Tuning an antibody against an archaeal OB domain

A tyrosine on one strand of the target lay where the antibody's heavy and light chains met, touched by both. The target was an OB domain-containing protein from a Theionarchaea archaeon, and the binder was an antibody Fv. Every structure and every change in binding described here was computed from modelled interfaces, not measured.

Target sequence: MRWEDNIPVINWRDAHKYYNQYVIVEGTIVDTFNSGNVCFLNFHTDYQYFTAVIFACDFPGFLMSPEVFYCGKKVYIIGIIKEYNGSPEIIVKTPQQIRVIRKGGWLYRLQ

Starting design: VH: QVQLLESGAVLARPGTSVKISCKASGFTITRYAMHWVKQRPGQGLEWIGGNYKLKGKPMYDPKFQGRVTITADTSTSTVFMELSSLRSEDTAVYYCARLFRQEFDYWGQGTLVTVSS VL: DIQMTQSPSSLSASVGDRVTITCKASQDIDVYLSWYQQKPEKAPKSLIYYAFILEDGVPSRFSGSGSGTDYTLTISSLQPEDFATYYCLQLATSLLTFGGGTKVEIK

Predicted structure:
Amino acid sequence: MRWEDNIPVINWRDAHKYYNQYVIVEGTIVDTFNSGNVCFLNFHTDYQYFTAVIFACDFPGFLMSPEVFYCGKKVYIIGIIKEYNGSPEIIVKTPQQIRVIRKGGWLYRLQ
Amino acid sequence: QVQLLESGAVLARPGTSVKISCKASGFTITRYAMHWVKQRPGQGLEWIGGNYKLKGKPMYDPKFQGRVTITADTSTSTVFMELSSLRSEDTAVYYCARLFRQEFDYWGQGTLVTVSS
Amino acid sequence: DIQMTQSPSSLSASVGDRVTITCKASQDIDVYLSWYQQKPEKAPKSLIYYAFILEDGVPSRFSGSGSGTDYTLTISSLQPEDFATYYCLQLATSLLTFGGGTKVEIK
Repeated sequence: MRWEDNIPVINWRDAHKYYNQYVIVEGTIVDTFNSGNVCFLNFHTDYQYFTAVIFACDFPGFLMSPEVFYCGKKVYIIGIIKEYNGSPEIIVKTPQQIRVIRKGGWLYRLQ
Repeated sequence: QVQLLESGAVLARPGTSVKISCKASGFTITRYAMHWVKQRPGQGLEWIGGNYKLKGKPMYDPKFQGRVTITADTSTSTVFMELSSLRSEDTAVYYCARLFRQEFDYWGQGTLVTVSS
Repeated sequence: DIQMTQSPSSLSASVGDRVTITCKASQDIDVYLSWYQQKPEKAPKSLIYYAFILEDGVPSRFSGSGSGTDYTLTISSLQPEDFATYYCLQLATSLLTFGGGTKVEIK
């Protein structure tokens, strides 16, 4: 999947300013949780901040358990920011929506 | 163990105010949105309001706007709801509840407020 | 402000029956809906979040479905402990709305 050059790149702390907008969110995943039915990729230990959400029906598209693989990684996440009870999130359906940033550039990758 | 312990039942006169407390244990209250829910006898659940970090202030259902104030004291791990200008229709059980992700996952035991003339 | 219309307001059923309860939102809520069970003189108990995900410890006879504006709670085979009142809650904004409730009673 190619990401268009004109898509805004925003910091995870600002996600609540972009409801219903198609954006790229940048940040480090500091905490993760997987219930077996849903996986949360959190950018802060206060879970009222931006979160990426993966539903179990989409787990098969990921090569590894997302909560194990993405924890501690600096990422870009592309999608539409939704508001859920005053908090911003992106529902991630495929691993192509997440790009891991490594030393030397944001497109050093997972693909 | 997560617990929400509410203050005791209140008998109040019309036109006065009531302030209900909800003491939290087993978690850090600043990491969760804390909300209040009303239930009149034999009636359904009504959302009153909740505090939200990212809104910078509590949000209230318009029916309660102007009469309700939700506050928190992080040093005592306690959330409060104050309801003013009490009326007979304010006779109800008042629940505090913790919002985590997409649900109210823990509830207080409820506080009965009786408003009698 | 999002309105939630829950139906039916009450129903009578026997143990073993399939029970279906619906909630309709006045606008698209993107699966941001939860379901609660309340027994007399008790606080509500969470059953389902994200419209279809069971809370830990909730029996598999409970299921949720729906999208957009229309959502359904199903109990596949009603048990004696399931006689209670059920509520949906929309969380698609910072102003939350409960449905009116559905009382499930013994026939």

That tyrosine was Tyr84. Target residues carry no prefix, while H: and L: mark the binder's heavy and light chains, each numbered sequentially. Each trial was compared with the parent, the best design up to that point.

Trial 1 made L:Tyr50→Gly in CDR-L2. The tyrosine had rested against Phe40, Val53, Phe55 and Tyr84 and hydrogen-bonded to Glu89. The mutation was predicted to be severely damaging, and no reliable pose emerged. Glycine probably left this largely aromatic patch uncovered and deprived Glu89 of a partner.

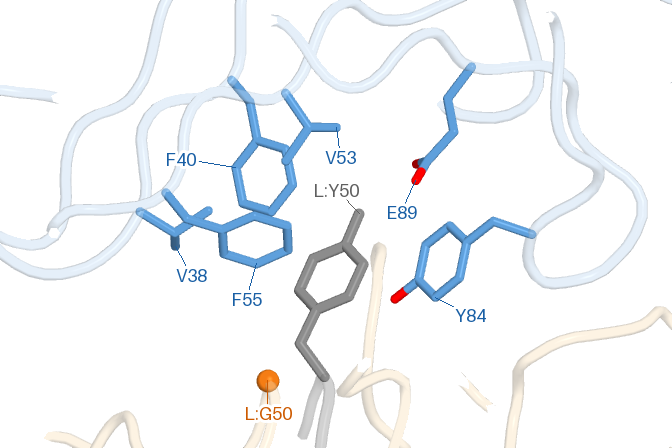
L:Tyr50→Gly near Phe40, Val53, Phe55, Tyr84 and Glu89, with the old side chain gray, the new residue orange and the target blue. Each close-up shows one of several predicted models, with close polar atoms joined by dashes; a bond that most other predictions lack is treated as absent in the text.

Trial 2 made L:Tyr49→Gly in the adjacent framework, where the ring had leaned on Val38. This design was expected to be a stronger binder and became the parent. The glycine made no lasting contact, but across the interface H:Arg31 gained packing on Asp46 and a backbone hydrogen bond with Tyr47, and H:Tyr32 settled against Tyr47. Removing the ring may have let the whole Fv seat differently.

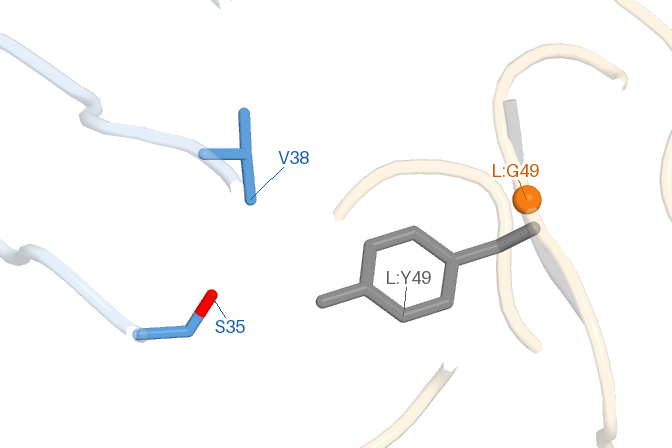
L:Tyr49→Gly beside target Ser35 and Val38.

Trial 3 combined H:Leu54→Trp/L:Leu96→His. The first leucine, in CDR-H2, had touched His16, Tyr49 and Pro88, and the second, in CDR-L3, had touched Asn85. A much weaker binder was expected. Tryptophan kept the old neighbours, reached Gln48 and hydrogen-bonded to the Gly86 backbone, while histidine only grazed Asn85. Elsewhere, H:Thr30 and H:Arg101 lost backbone hydrogen bonds to Gln48 and Tyr84, respectively, and H:Lys53 lost its packing on Asp46. The larger ring may have displaced nearby loops, though either mutation could have been responsible.

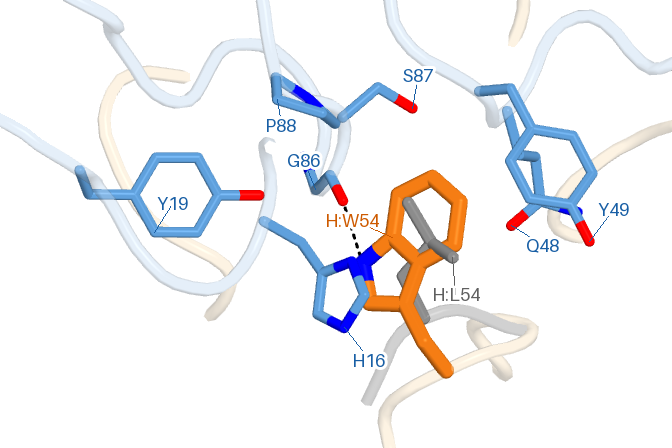
H:Leu54→Trp among target His16, Gln48, Tyr49, Gly86 and Pro88.

Trial 4 tested H:Ala33→Pro in CDR-H1, where alanine had just brushed Gln48. The change was predicted to be tolerated, with no clear gain, and the parent stayed. Proline packed on Gln48, but H:Tyr32 lost its backbone hydrogen bond to that residue, so the effects may have cancelled.

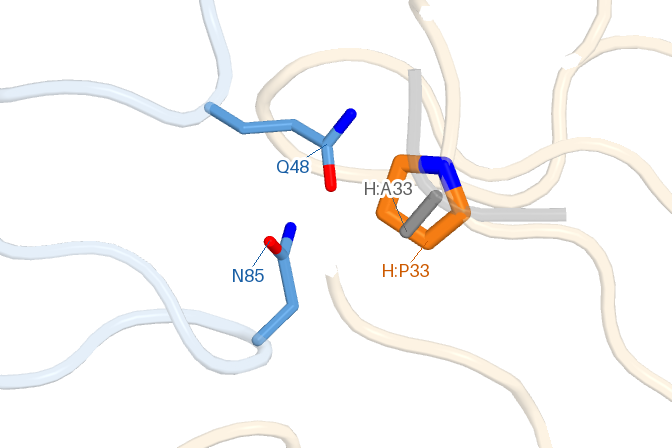
H:Ala33→Pro near target Gln48 and Asn85.

Trial 5 paired H:Leu54→Ile/L:Tyr50→Trp. The leucine had contacted His16, Tyr49 and Pro88, and the tyrosine had covered Phe40, Val53 and Phe55 while bonding to Glu89. Together they were predicted to be highly damaging, and the complex could not be placed with confidence. Tryptophan lacks tyrosine's hydroxyl and isoleucine branches closer to the backbone than leucine, so either might have fitted poorly.

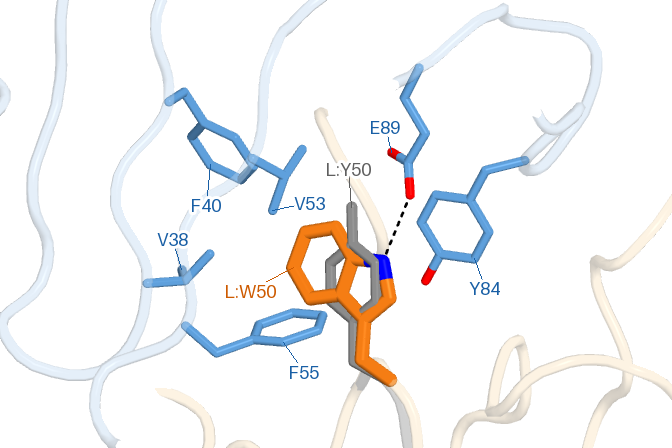
L:Tyr50→Trp with target Phe40, Val53, Phe55, Tyr84 and Glu89.

Trial 6 introduced L:Ile53→Phe at a CDR-L2 position touching Asn37, Val38 and Phe55. The result was expected to be a weaker binder. Phenylalanine kept those neighbours, but L:Tyr50 traded Val53 for Val38, and CDR-H1 lost backbone hydrogen bonds to Tyr47 and Gln48. The extra bulk plausibly shifted the Fv.

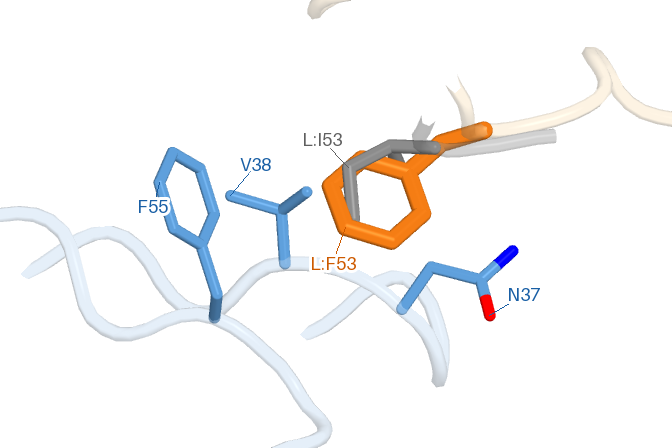
L:Ile53→Phe beside target Asn37, Val38 and Phe55.

Trial 7 made H:Leu54→Thr/L:Tyr32→Asn. The leucine had sat against His16, Tyr49 and Pro88, while the CDR-L1 tyrosine had packed on Lys82, Tyr84, Glu89 and Ile91 and hydrogen-bonded to Glu89. The pair was predicted to be very damaging and gave no dependable pose. Both replacements were smaller and more polar, which probably cost packing, but their effects could not be separated.

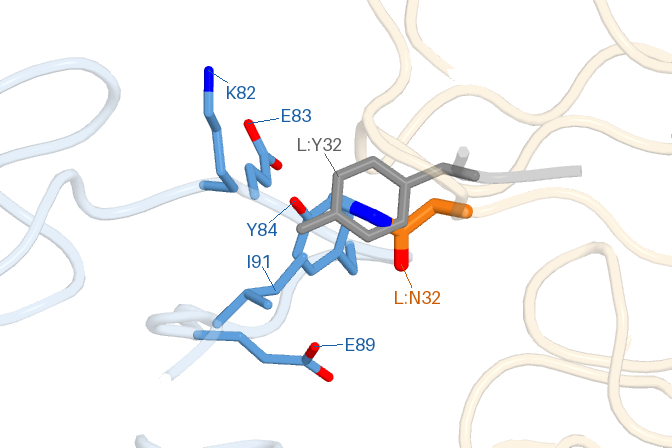
L:Tyr32→Asn near target Lys82, Tyr84, Glu89 and Ile91.

Trial 8 changed neighbours in CDR-H1, H:Arg31→Tyr/H:Tyr32→Phe. The arginine had packed on Thr45 and Asp46 and bonded backbone to backbone with Tyr47; the tyrosine had packed on Tyr47 and made a backbone hydrogen bond to Gln48. The combination was predicted to be advantageous and became the parent. Those contacts survived, and H:Tyr31 added a backbone-to-backbone bond with Gln48, although H:Lys53 came off Tyr49 and H:Gln102 off Tyr84. Better backbone pairing with this target loop may explain the gain, which belonged to the two mutations jointly.

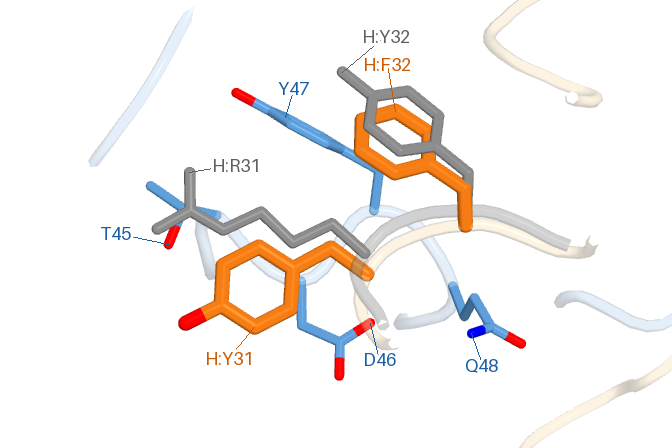
H:Arg31→Tyr/H:Tyr32→Phe along target Thr45, Asp46, Tyr47 and Gln48.

Trial 9 tried H:Ala33→Pro/H:Pro58→Ala. The alanine had lightly touched Gln48 and Asn85, and the CDR-H2 proline had no stable target contact. This variant was expected to bind more weakly. H:Ala58 also made no stable contact, while H:Pro33 packed on Gln48 and H:Phe32 lost its backbone bond there. Proline's rigid ring may have strained the loop, though the second mutation could have contributed.

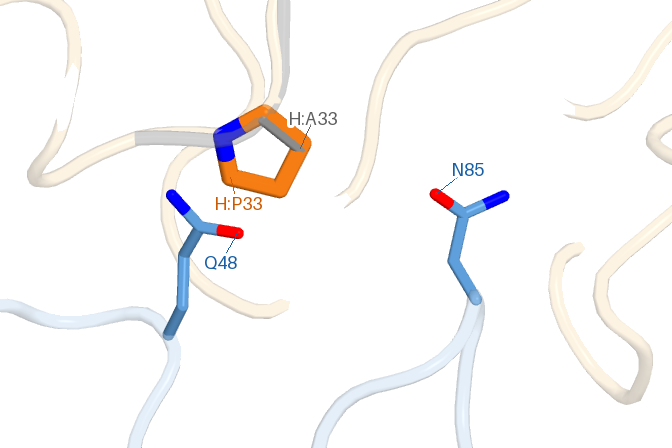
H:Ala33→Pro with target Gln48 and Asn85.

Trial 10 made the reversion L:Gly49→Tyr, at a position with no lasting target contact. Restoring the ring was predicted to be damaging. It only skimmed Ser35, Val38 and Tyr84. H:Lys53 and H:Gln102 gained packing, but H:Thr30 and H:Tyr31 lost backbone bonds to Gln48 and Tyr47, respectively. As in trial 2, bulk here seemed to interfere with the seating of CDR-H1.

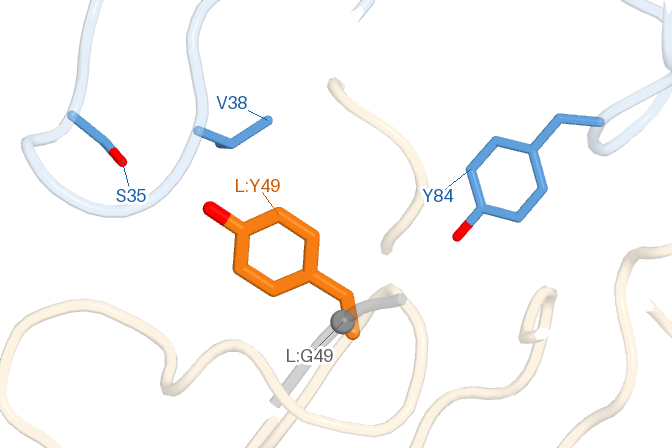
L:Gly49→Tyr near target Ser35, Val38 and Tyr84.

Trial 11 combined H:Arg101→Leu/L:Tyr32→Val. The CDR-H3 arginine had lain on Phe33 and Phe40 with a backbone hydrogen bond to Tyr84, and the tyrosine had bonded to Glu89 amid Lys82, Tyr84 and Ile91. The design was expected to be a far weaker binder, with no trustworthy pose. Shorter, nonpolar side chains probably sacrificed reach and polar contacts, though neither was tested alone.

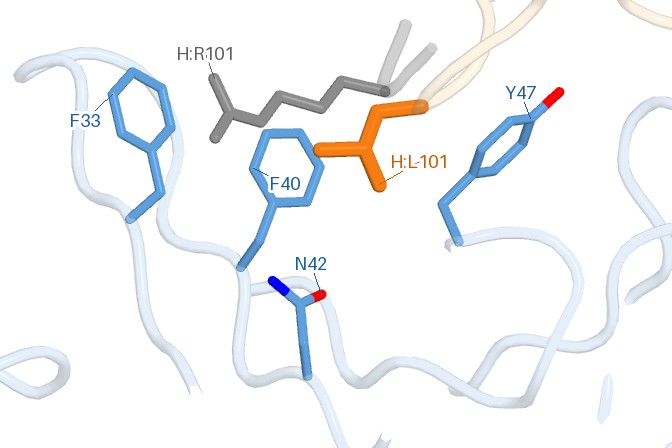
H:Arg101→Leu near target Phe33, Phe40, Asn42 and Tyr47.

Trial 12 made H:Phe32→Tyr/L:Thr93→Arg. The phenylalanine had packed on Tyr47 and bonded through its backbone to Gln48, while the CDR-L3 threonine had grazed Glu83, Asn85 and Gly86. A weaker binder was predicted. Tyrosine still met Tyr47 and arginine merely brushed Asn85, but H:Tyr31 and H:Tyr32 both lost their backbone bonds to Gln48. That loss may explain the result, without showing which mutation caused it.

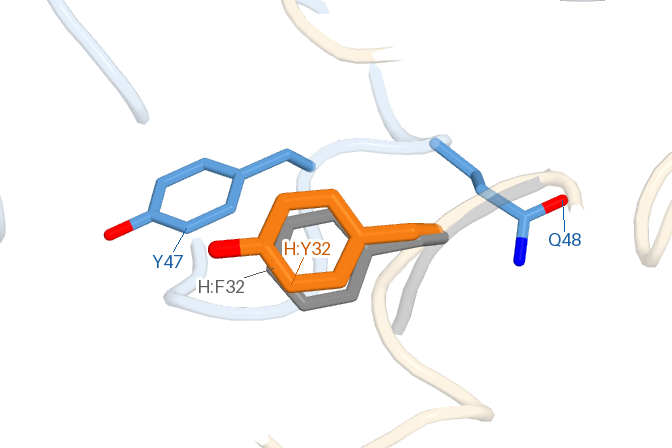
H:Phe32→Tyr beside target Tyr47 and Gln48.

Trial 13 applied H:Ala33→Pro alone, replacing an alanine in slight contact with Gln48 and Asn85. On this parent it was predicted to be damaging. Proline again packed on Gln48 and H:Gln102 regained Tyr84, but H:Tyr31 lost its backbone bond with Gln48. That bond was apparently worth more than the added packing.

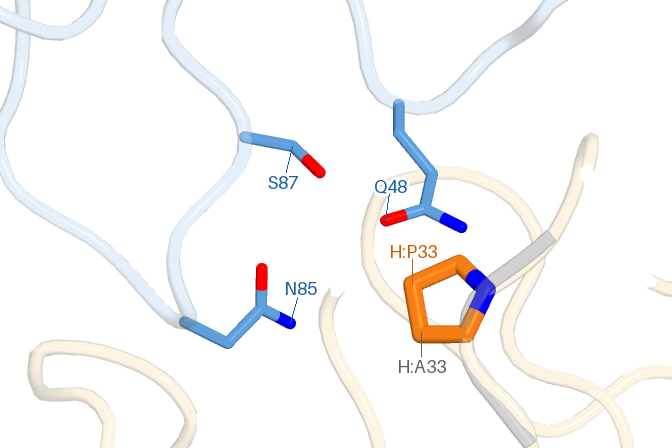
H:Ala33→Pro near target Gln48, Asn85 and Ser87.

Trial 14 joined H:Leu99→His/L:Tyr50→Trp. The CDR-H3 leucine had touched Asn85, and the tyrosine had bonded to Glu89 while contacting Phe40, Val53, Phe55 and Tyr84. The prediction was for a much weaker binder, without a credible pose. Tryptophan was shared with trial 5, which cast suspicion on it, but both times it came with another mutation.

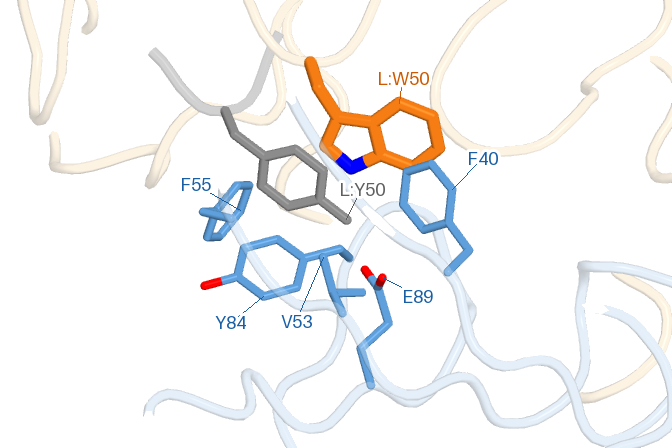
L:Tyr50→Trp among target Phe40, Val53, Phe55, Tyr84 and Glu89.

Trial 15 made H:Phe104→Ser in CDR-H3, where the ring had no persistent target contact. The mutation was predicted to be advantageous and was carried forward. Serine had no such contact either, but H:Phe100 gained a backbone hydrogen bond to Tyr84, and H:Arg101 packed on Tyr84 and bonded to the Tyr49 backbone. In exchange, H:Phe100 left Tyr47, H:Arg101 left Phe40 and L:Ile53 left Val38. The smaller residue probably allowed CDR-H3 to rearrange.

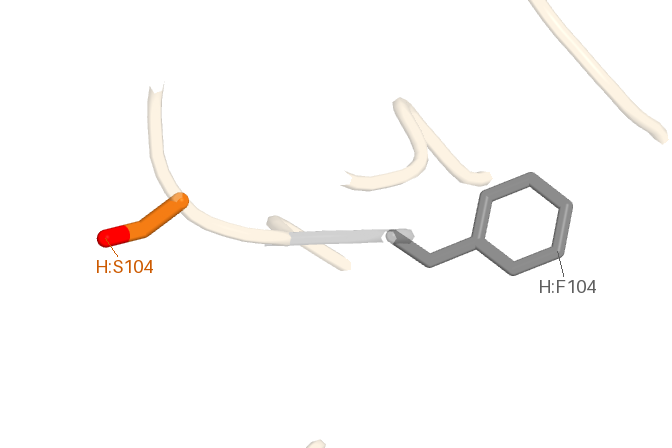
H:Phe104→Ser, with the old binder laid onto the new pose and no target residue near enough to draw.

Trial 16 placed H:Ala33→Pro on this parent, whose alanine still only brushed Gln48 and Asn85. It was predicted to be tolerated, leaving binding about unchanged, and was not kept. Proline packed on Gln48 and H:Phe100 reached Phe40, while H:Arg101 lost a bond to the Pro88 backbone, perhaps an even trade.

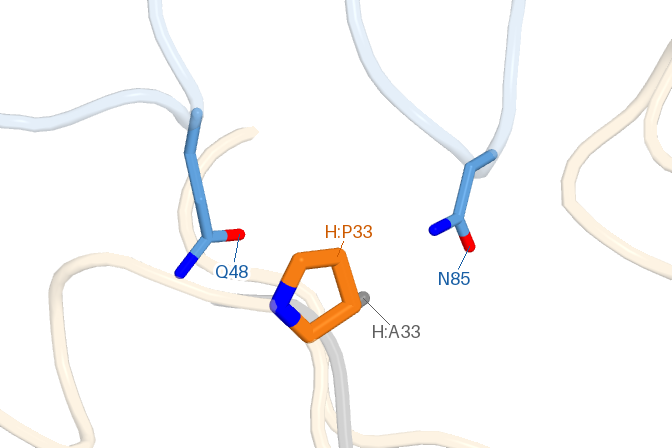
H:Ala33→Pro beside target Gln48 and Asn85.

The best design came from trial 15 and carried H:Arg31→Tyr/H:Tyr32→Phe/H:Phe104→Ser/L:Tyr49→Gly. Its interface was modelled with confidence, and it was expected to be a much stronger binder than the start.

Final design: VH: QVQLLESGAVLARPGTSVKISCKASGFTITYFAMHWVKQRPGQGLEWIGGNYKLKGKPMYDPKFQGRVTITADTSTSTVFMELSSLRSEDTAVYYCARLFRQESDYWGQGTLVTVSS VL: DIQMTQSPSSLSASVGDRVTITCKASQDIDVYLSWYQQKPEKAPKSLIGYAFILEDGVPSRFSGSGSGTDYTLTISSLQPEDFATYYCLQLATSLLTFGGGTKVEIK

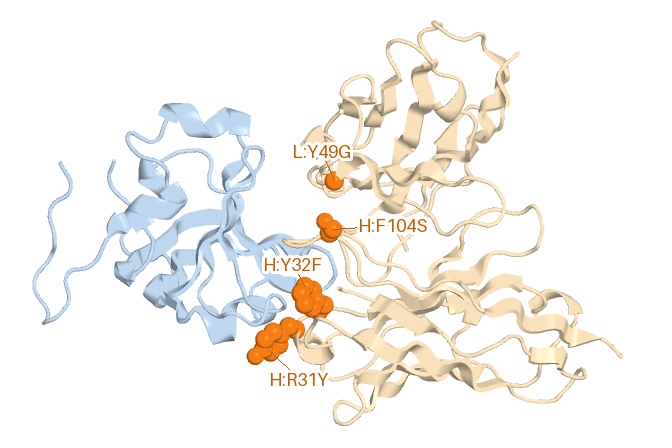
The whole final complex, with the target pale blue, the binder pale orange and side chains that differ from the start as orange spheres.

For this target, the predictions favored tyrosines at L:50 and L:32, whose rings packed around Tyr84 and which both hydrogen-bonded to Glu89. The evidence was most direct for L:50, which also covered Phe40 and Phe55. They favored a CDR-H1 backbone paired with Tyr47 and Gln48, best achieved with H:Tyr31 and H:Phe32 together. The best model also used H:Arg101 to reach Glu89 and target backbone, H:Leu54 against His16, Tyr49 and Pro88, and salt bridges from H:Lys53 to Asp46, H:Lys55 to Glu83 and L:Asp30 to Lys82, although none of these was tested alone.

Small residues were favored at L:49 and H:104, apparently because they let other parts of the binder settle. The predictions argued against an aromatic ring at L:53 and against replacing either Glu89-bonded tyrosine, and proline at H:33 was neutral at best. Added packing was generally a poor exchange for the backbone hydrogen bonds to Tyr47 and Gln48.